The target was a bacterial PIN domain-containing protein.

Target sequence: MITAVDTNVLLDVFGADETFGPRSRSALEQSLGEGALVVSDAVWAETVAAFPDHKAATDAFARLGVGYSAPTHEAATRAGMAWRSYRAAGGPRTRVVADFVIGAHALVQADRLLTRDRGFYRRYFTDLTVLDPTA

Starting nanobody, numbered sequentially along the chain: DVQLVESGGGLVQPGGSLRLSCAASGFTFGIKSMGWFRQAPGKEREFIGSQIVRGGDTFYAVSEKGRFTISRDNSKNTLYLQMNSLRPEDTAVYYCAAVRKDLSGTPTEYWGQGTLVTVSS

Here is the predicted structure of the unmutated complex.
């Protein structure tokens, strides 16, 4: 099982979130026992931005055992199509293209997505299996 | 459904090499990923690595140090595990697994029966 991981789950663990940290840690540990953990370029970049320096972020990724998985041309195309559909449905402009890359990458290049934002991904990526560590 | 058959296991001397094969048959449409696991006597099953069928992205366990290489023959639905510089600690039953999206959209895992690899002088 190849599990793509969203930024919110990683930050719950790396930031020791009091509410979500334990559940997100447990979900990551279970997913590592079942196969690979991977992140797209978007998730990597968002996670790095939350650290005071990039060495701390790189060390945290290495300790967790997360694989870097660059989106393919197909994943990027699907992200664009999903974003167009979102706008056509009247979606608020608060979502950025990175959210759609995360969903499309997981759909094309993984078996499932681990995220706390299950409503968005289930709505706009209906063929994607979405795990929520808090559900 | 999906049937997975591993082959290529056997007895090999330390430092030797083996190539394992996993042939997928039956209803193979919709297989998203295939991977290798192993289980040594008295230990939990251990992830080795897996490959996305489309595009061929390959991911290895953190503990893997590059002695093992995963490849696939698309035309035969066959996954390979090339194992080099084998050590006695690599003695285990090696399992192939596949993830298929079933008709409900839920990913389902399929497992082979395993092939025994023994590394001993």
């Amino acid at each position: 099982m190849i599990t793509a991981v969203d930024t919110n789950v990683l930050l719950d663990v790396f930031g020791a979130d009091e509410t979500f940290g334990p559940r997100s840690r447990s979900a990551l540990e279970q997913s590592l026992g079942e196969g690979a953990l991977v992140v797209s370029d978007a998730v990597w970049a968002e996670t790095v931005a939350a650290f005071p320096d990039h060495k701390a972020a790189t060390d945290a990724f290495a300790r967790l055992g997360v694989g870097y998985s660059a989106p393919t041309h197909e994943a990027a195309t699907r992200a664009g199509m999903a974003w167009r559909s979102y706008r056509a449905a009247g979606g608020p402009r608060t979502r950025v293209v990175a959210d759609f890359v995360i969903g499309a990458h997981a759909l094309v290049q993984a078996d499932r997505l681990l995220t706390r934002d299950r409503g968005f991904y289930r709505r706009y990526f209906t063929d994607l299996t979405v795990l929520d560590p808090t559900a | 459904d999906v049937q997975l058959v591993e082959s290529g296991g056997g007895l090999v001397q330390p430092g030797g090499s083996l190539r394992l094969s996993c042939a997928a048959s039956g209803f193979t449409f919709g297989i998203k990923s295939m991977g290798w696991f192993r289980q040594a006597p008295g230990k939990e099953r251990e992830f080795i690595g897996s490959q996305i069928v489309r595009g061929g992205d390959t991911f290895y366990a953190v503990s893997e140090k590059g002695r093992f290489t995963i490849s696939r023959d698309n035309s035969k639905n066959t996954l390979y595990l090339q194992m080099n510089s084998l050590r006695p600690e690599d003695t285990a039953v090696y399992y192939c697994a596949a993830v298929r999206k079933d008709l409900s959209g839920t990913p389902t895992e399929y497992w082979g029966q395993g092939t025994l690899v023994t590394v001993s002088s």

All structures and changes in binding described here were computed rather than measured.

## Variant 1: F59->I

Computationally, the binder carrying F59->I in CDR2 bound comparably to the starting design, which remained the parent sequence. The phenylalanine had lain against target I2, A36, V38 and S69, whereas isoleucine reached only I2 and V38. New contacts elsewhere, from binder K32 to target D111 and binder F37 to target G35, may have offset the loss.

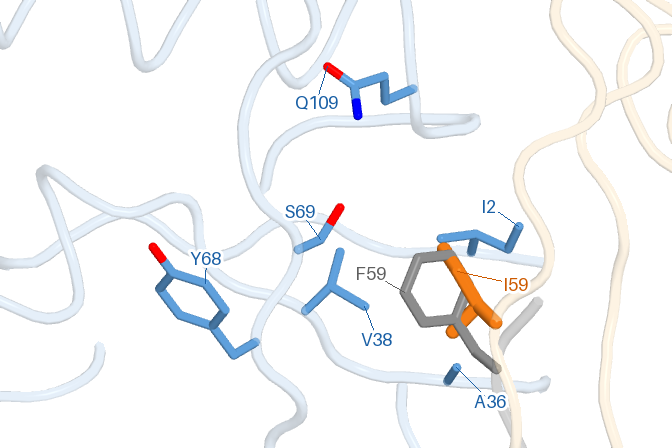
F59->I beside target I2, A36, V38 and S69, with the old side chain gray, the new one orange and target residues blue. Throughout, dashed lines are the polar contacts of just the one model drawn; only those that persist from model to model count as bonds in the text.

## Variant 2: R54->F/P107->D

With R54->F in CDR2 and P107->D in CDR3, the predicted hold on the target loosened greatly. Binder R54 had formed a salt bridge with target E74, and P107 had rested on target T129. The variant could not be placed reliably. Losing the ion pair or bringing a carboxylate near target D111 could each have been costly, but the two effects were not separated.

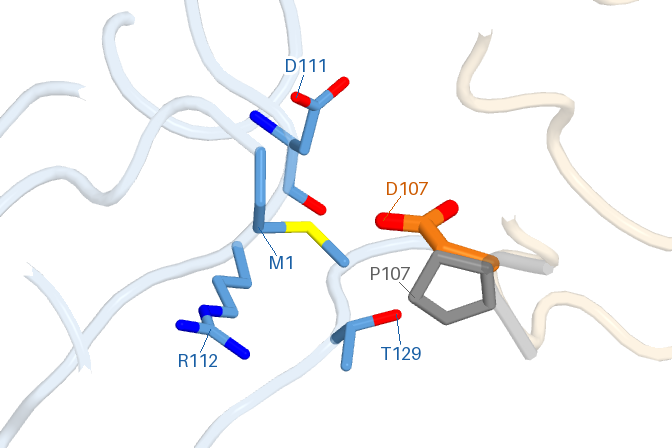
P107->D laid onto the parent pose, near target M1, D111, R112 and T129.

## Variant 3: F59->Y

The binder carrying F59->Y far outperformed the parent sequence in predicted binding, and the replacement was carried forward. The ring kept its contacts with target I2, A36, V38 and S69, while the added hydroxyl formed hydrogen bonds to target S69 and the backbone of target Q109. Engaging two polar partners without sacrificing packing probably explained the gain. Elsewhere, binder K32 and D57 settled against target D111 and Q109, respectively, and binder R54 came near the similarly charged target R78.

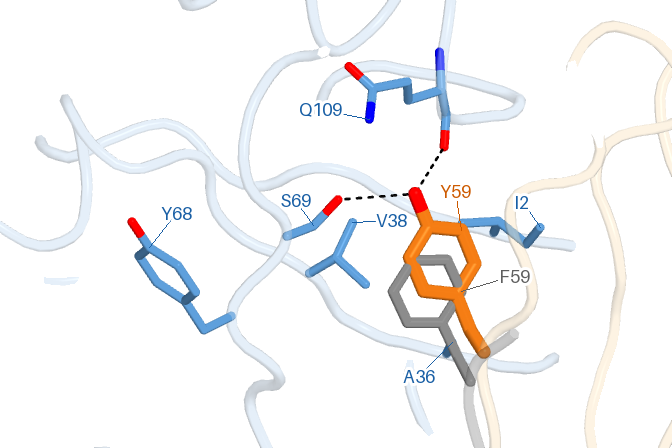
F59->Y among target I2, A36, V38, S69 and Q109.

## Variant 4: R54->Y/E109->K

In the calculations, R54->Y/E109->K bound less favorably than the parent sequence. Tyrosine still touched target E74 and removed the positive charge near target R78, but gave up the salt bridge. In CDR3, binder E109 had lain against target M1, whereas lysine only grazed target E34. Either loss could have contributed.

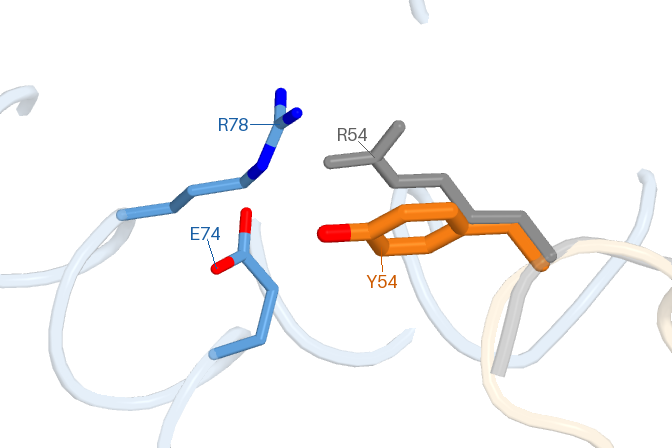
R54->Y beside target E74 and R78.

## Variant 5: I52->V

With I52->V in CDR2, the modelled hold was essentially unchanged, and the parent sequence was retained. Isoleucine had touched target I2, Q109 and A110, while valine, one carbon smaller, met only Q109. The extra reach apparently contributed little.

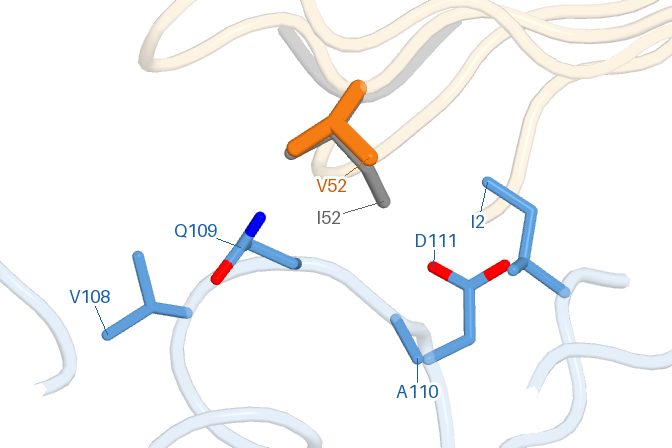
I52->V near target I2, Q109 and A110.

## Variant 6: Y59->F/E109->D

The Y59->F/E109->D variant fell far short of the parent sequence in predicted binding. It lacked the hydroxyl that had bonded to target S69 and Q109, and the acidic side chain that had reached target M1 was shorter. No dependable binding geometry emerged. The earlier comparison at position 59 implicated the hydroxyl, although aspartate may have added to the loss.

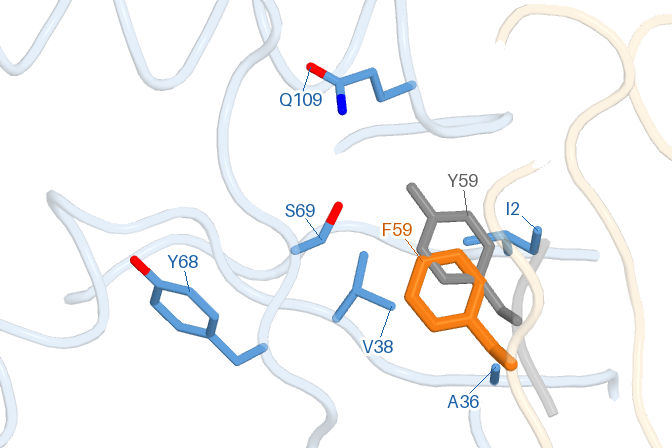
Y59->F with target I2, V38, S69 and Q109.

## Variant 7: Y59->F/G105->L

The binder carrying Y59->F/G105->L was computed to bind much less favorably than the parent sequence. Phenylalanine preserved the ring's packing but neither hydrogen bond. In CDR3, the backbone of G105 had bonded to target T129, whereas leucine merely brushed target T126 and T129. Binder D57 also lost its packing against target Q109, and binder K101 its bond to the target D127 backbone. Both replacements thus removed polar contacts, and both may have mattered.

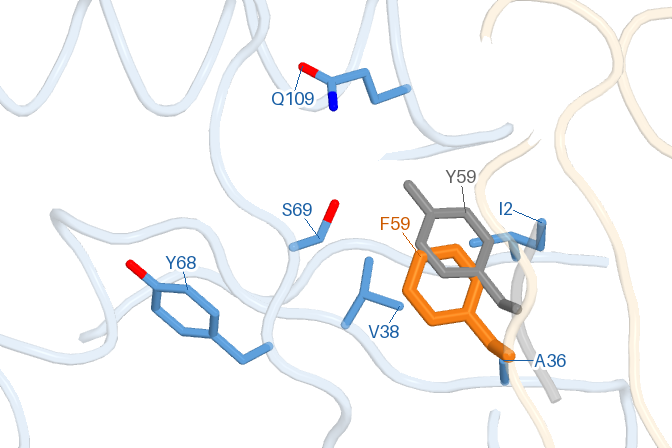
Y59->F beside target A36, V38, S69 and Q109.

## Variant 8: S50->R/D57->G

With S50->R/D57->G in CDR2, the predicted hold weakened sharply. Arginine extended the contact at position 50 from target I2 to M1 as well, but glycine gave up the hydrogen bond and packing with target Q109. Binder K32 traded its bonds to the backbone of target L107 and A110 for one to that of D111, and binder K101 lost its bond to target D127. Added packing, including binder R54 against target E74, apparently could not repay this disruption.

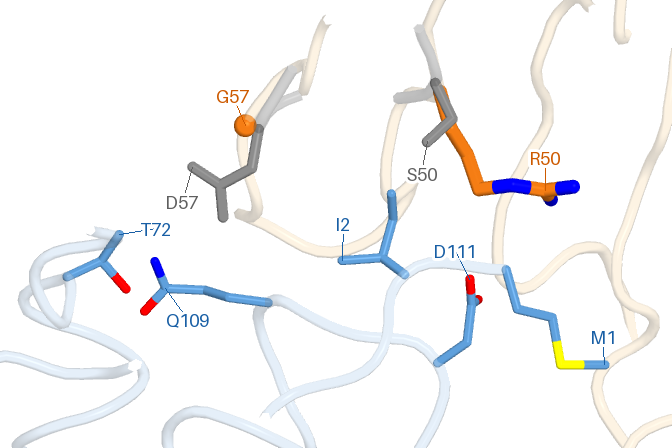
S50->R/D57->G near target M1, I2, Q109 and D111.

## Variant 9: Q51->W

The binder carrying Q51->W in CDR2 greatly underperformed the parent sequence in modelled binding. Glutamine had made only glancing contact with target I2, and the variant's placement was uncertain, so the contacts did not explain the result. The bulky indole may have disturbed the conformation of CDR2.

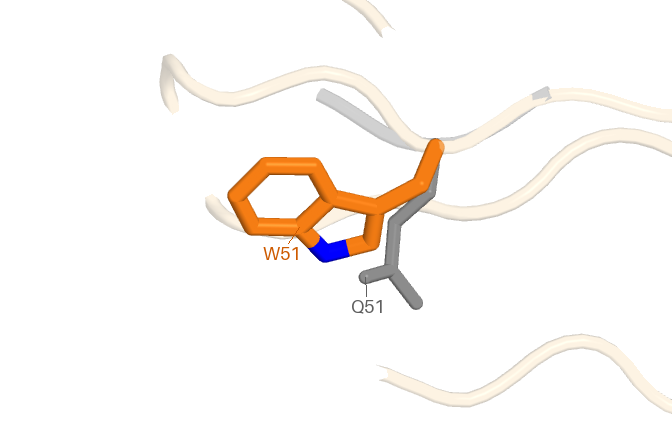
Q51->W laid onto the parent pose, with no target residue close enough to be drawn.

## Variant 10: K101->Y

Computationally, K101->Y in CDR3 made binding far less favorable than in the parent sequence. Lysine had donated a hydrogen bond to the backbone of target D127, and the variant yielded no trustworthy complex. A rigid, neutral phenol was probably a poor substitute for a flexible chain presenting an ammonium group to a carbonyl.

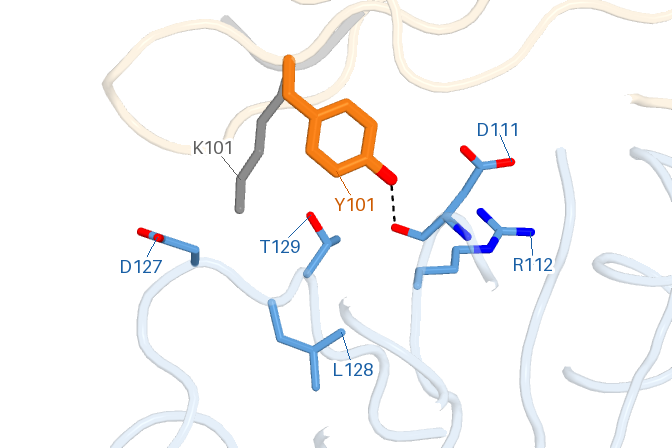
K101->Y near target D127, L128 and T129.

## Variant 11: K32->R

With K32->R in CDR1, the predicted hold loosened. Like lysine, arginine bonded to the backbone of target L107 and A110, and it turned simple contact with target D111 into a salt bridge. These contacts did not account for the decline, though the broader guanidinium group may have fitted the site less comfortably.

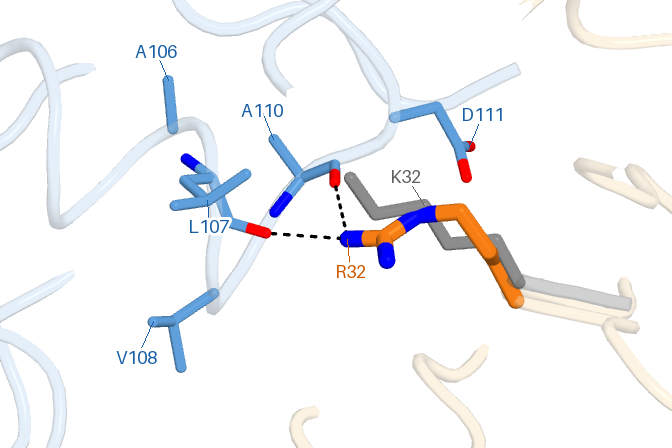
K32->R beside target L107, A110 and D111.

## Variant 12: V99->E/R100->G

The CDR3 variant V99->E/R100->G trailed the parent sequence by a wide margin in predicted binding. Glutamate touched target M1 and D111 as valine had, but binder E109 lost contact with M1. Neither residue at position 100 engaged the target consistently. Repulsion between glutamate and target D111, or a loop made more flexible by glycine, could have been responsible.

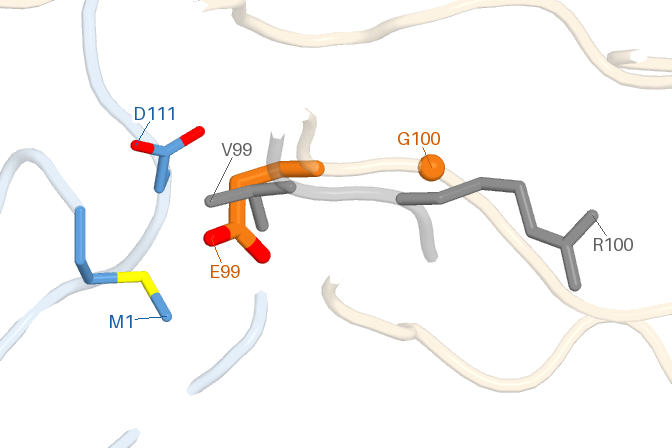
V99->E/R100->G near target M1 and D111.

## Variant 13: F29->D/G55->T

The binder carrying F29->D in CDR1 and G55->T in CDR2 was computed to bind more favorably than the parent sequence, and both replacements were kept. Position 29 had no lasting target contact before or after, and threonine only brushed target V108 where glycine had had no steady partner. The contacts offered little explanation. An effect on loop shape was possible, but neither replacement could be credited alone.

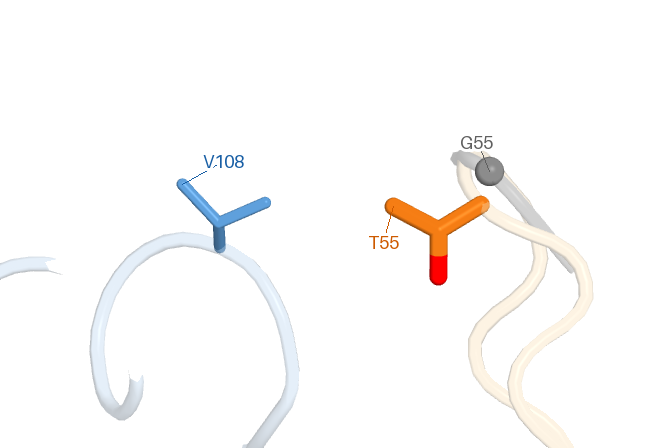
G55->T beside target V108.

## Variant 14: P107->L

With P107->L in CDR3, the predicted hold tightened, and this variant became the parent sequence. Proline had touched only target T129, while leucine also reached target M1 and D111. Its longer, branched side chain probably covered this patch more fully, with the methionine offering a suitable nonpolar partner.

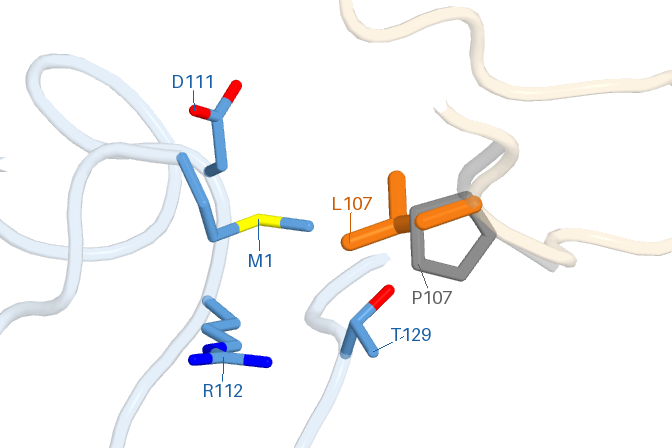
P107->L among target M1, D111, R112 and T129.

## Variant 15: L107->H

The binder carrying L107->H underperformed the parent sequence in modelled binding. Histidine retained the contact with target M1 but lost those with D111 and T129, suggesting that a flat, polar ring fitted this surface less well than an aliphatic chain.

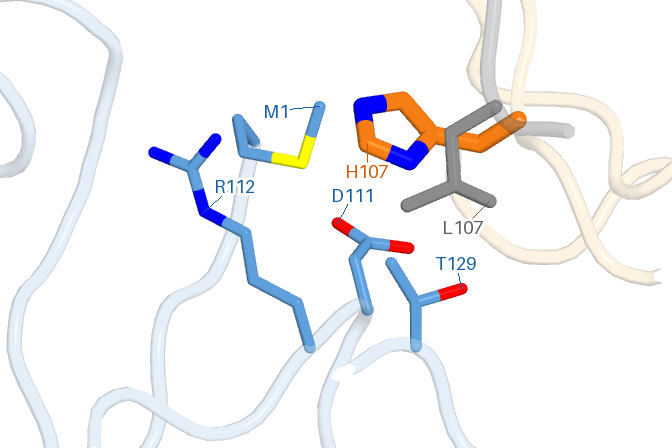
Binder L107->H near target M1, D111, R112 and T129.

## Variant 16: K32->E

In the calculations, K32->E bound far less favorably than the parent sequence. Lysine had donated hydrogen bonds to the backbone of target L107 and A110, and no reliable arrangement was found for the variant. Glutamate could not serve as such a donor and was probably also repelled by target D111.

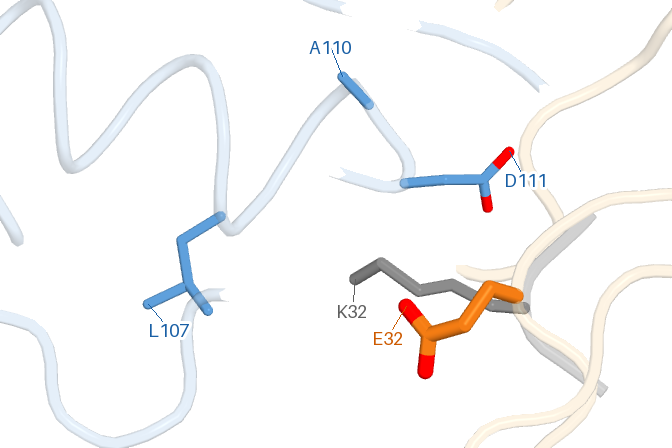
K32->E laid onto the parent pose, beside target L107, A110 and D111.

## The resulting design

The best design was variant 14, which carried F29->D/G55->T/F59->Y/P107->L. Its predicted binding was far better than that of the starting nanobody, and its interface was modelled with confidence.

Final sequence: DVQLVESGGGLVQPGGSLRLSCAASGFTDGIKSMGWFRQAPGKEREFIGSQIVRTGDTYYAVSEKGRFTISRDNSKNTLYLQMNSLRPEDTAVYYCAAVRKDLSGTLTEYWGQGTLVTVSS

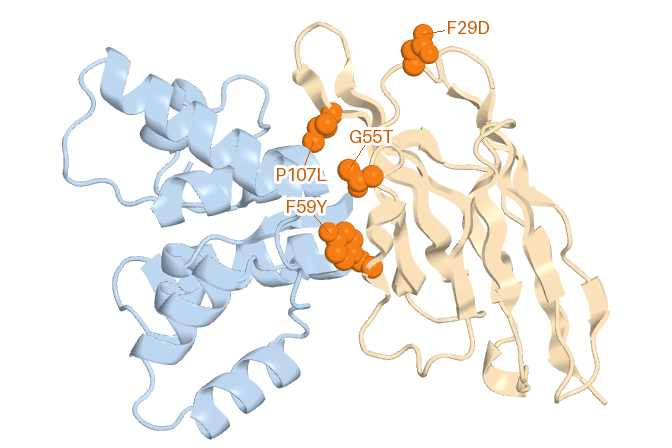
The final complex, with the target pale blue, the binder pale orange and side chains differing from the start as orange spheres.

## What the predictions favored

The predictions favored packing around the target's N-terminal M1 and I2, accompanied by hydrogen bonds to its backbone. The clearest preference was for tyrosine at binder position 59, whose ring covered target I2 and V38 while its hydroxyl bonded to S69 and Q109. Leucine was the best residue tried at binder position 107, spanning target M1, D111 and T129. Lysine was preferred at binder positions 32 and 101, which faced backbone carbonyls, and at 32 even arginine was inferior. Position 52 accepted isoleucine or valine. Framework residues F37, F47 and V62 added packing but were never varied.

Paired replacements gave less certain support for retaining binder R54 opposite target E74, D57 opposite target Q109, a small residue at 50, and V99, G105 and E109 in CDR3. The changes to avoid, according to the predictions, were removal of the Y59 hydroxyl, bulky aromatics at binder positions 51 and 101, and probably acidic side chains near target D111, at binder positions 32, 99 or 107.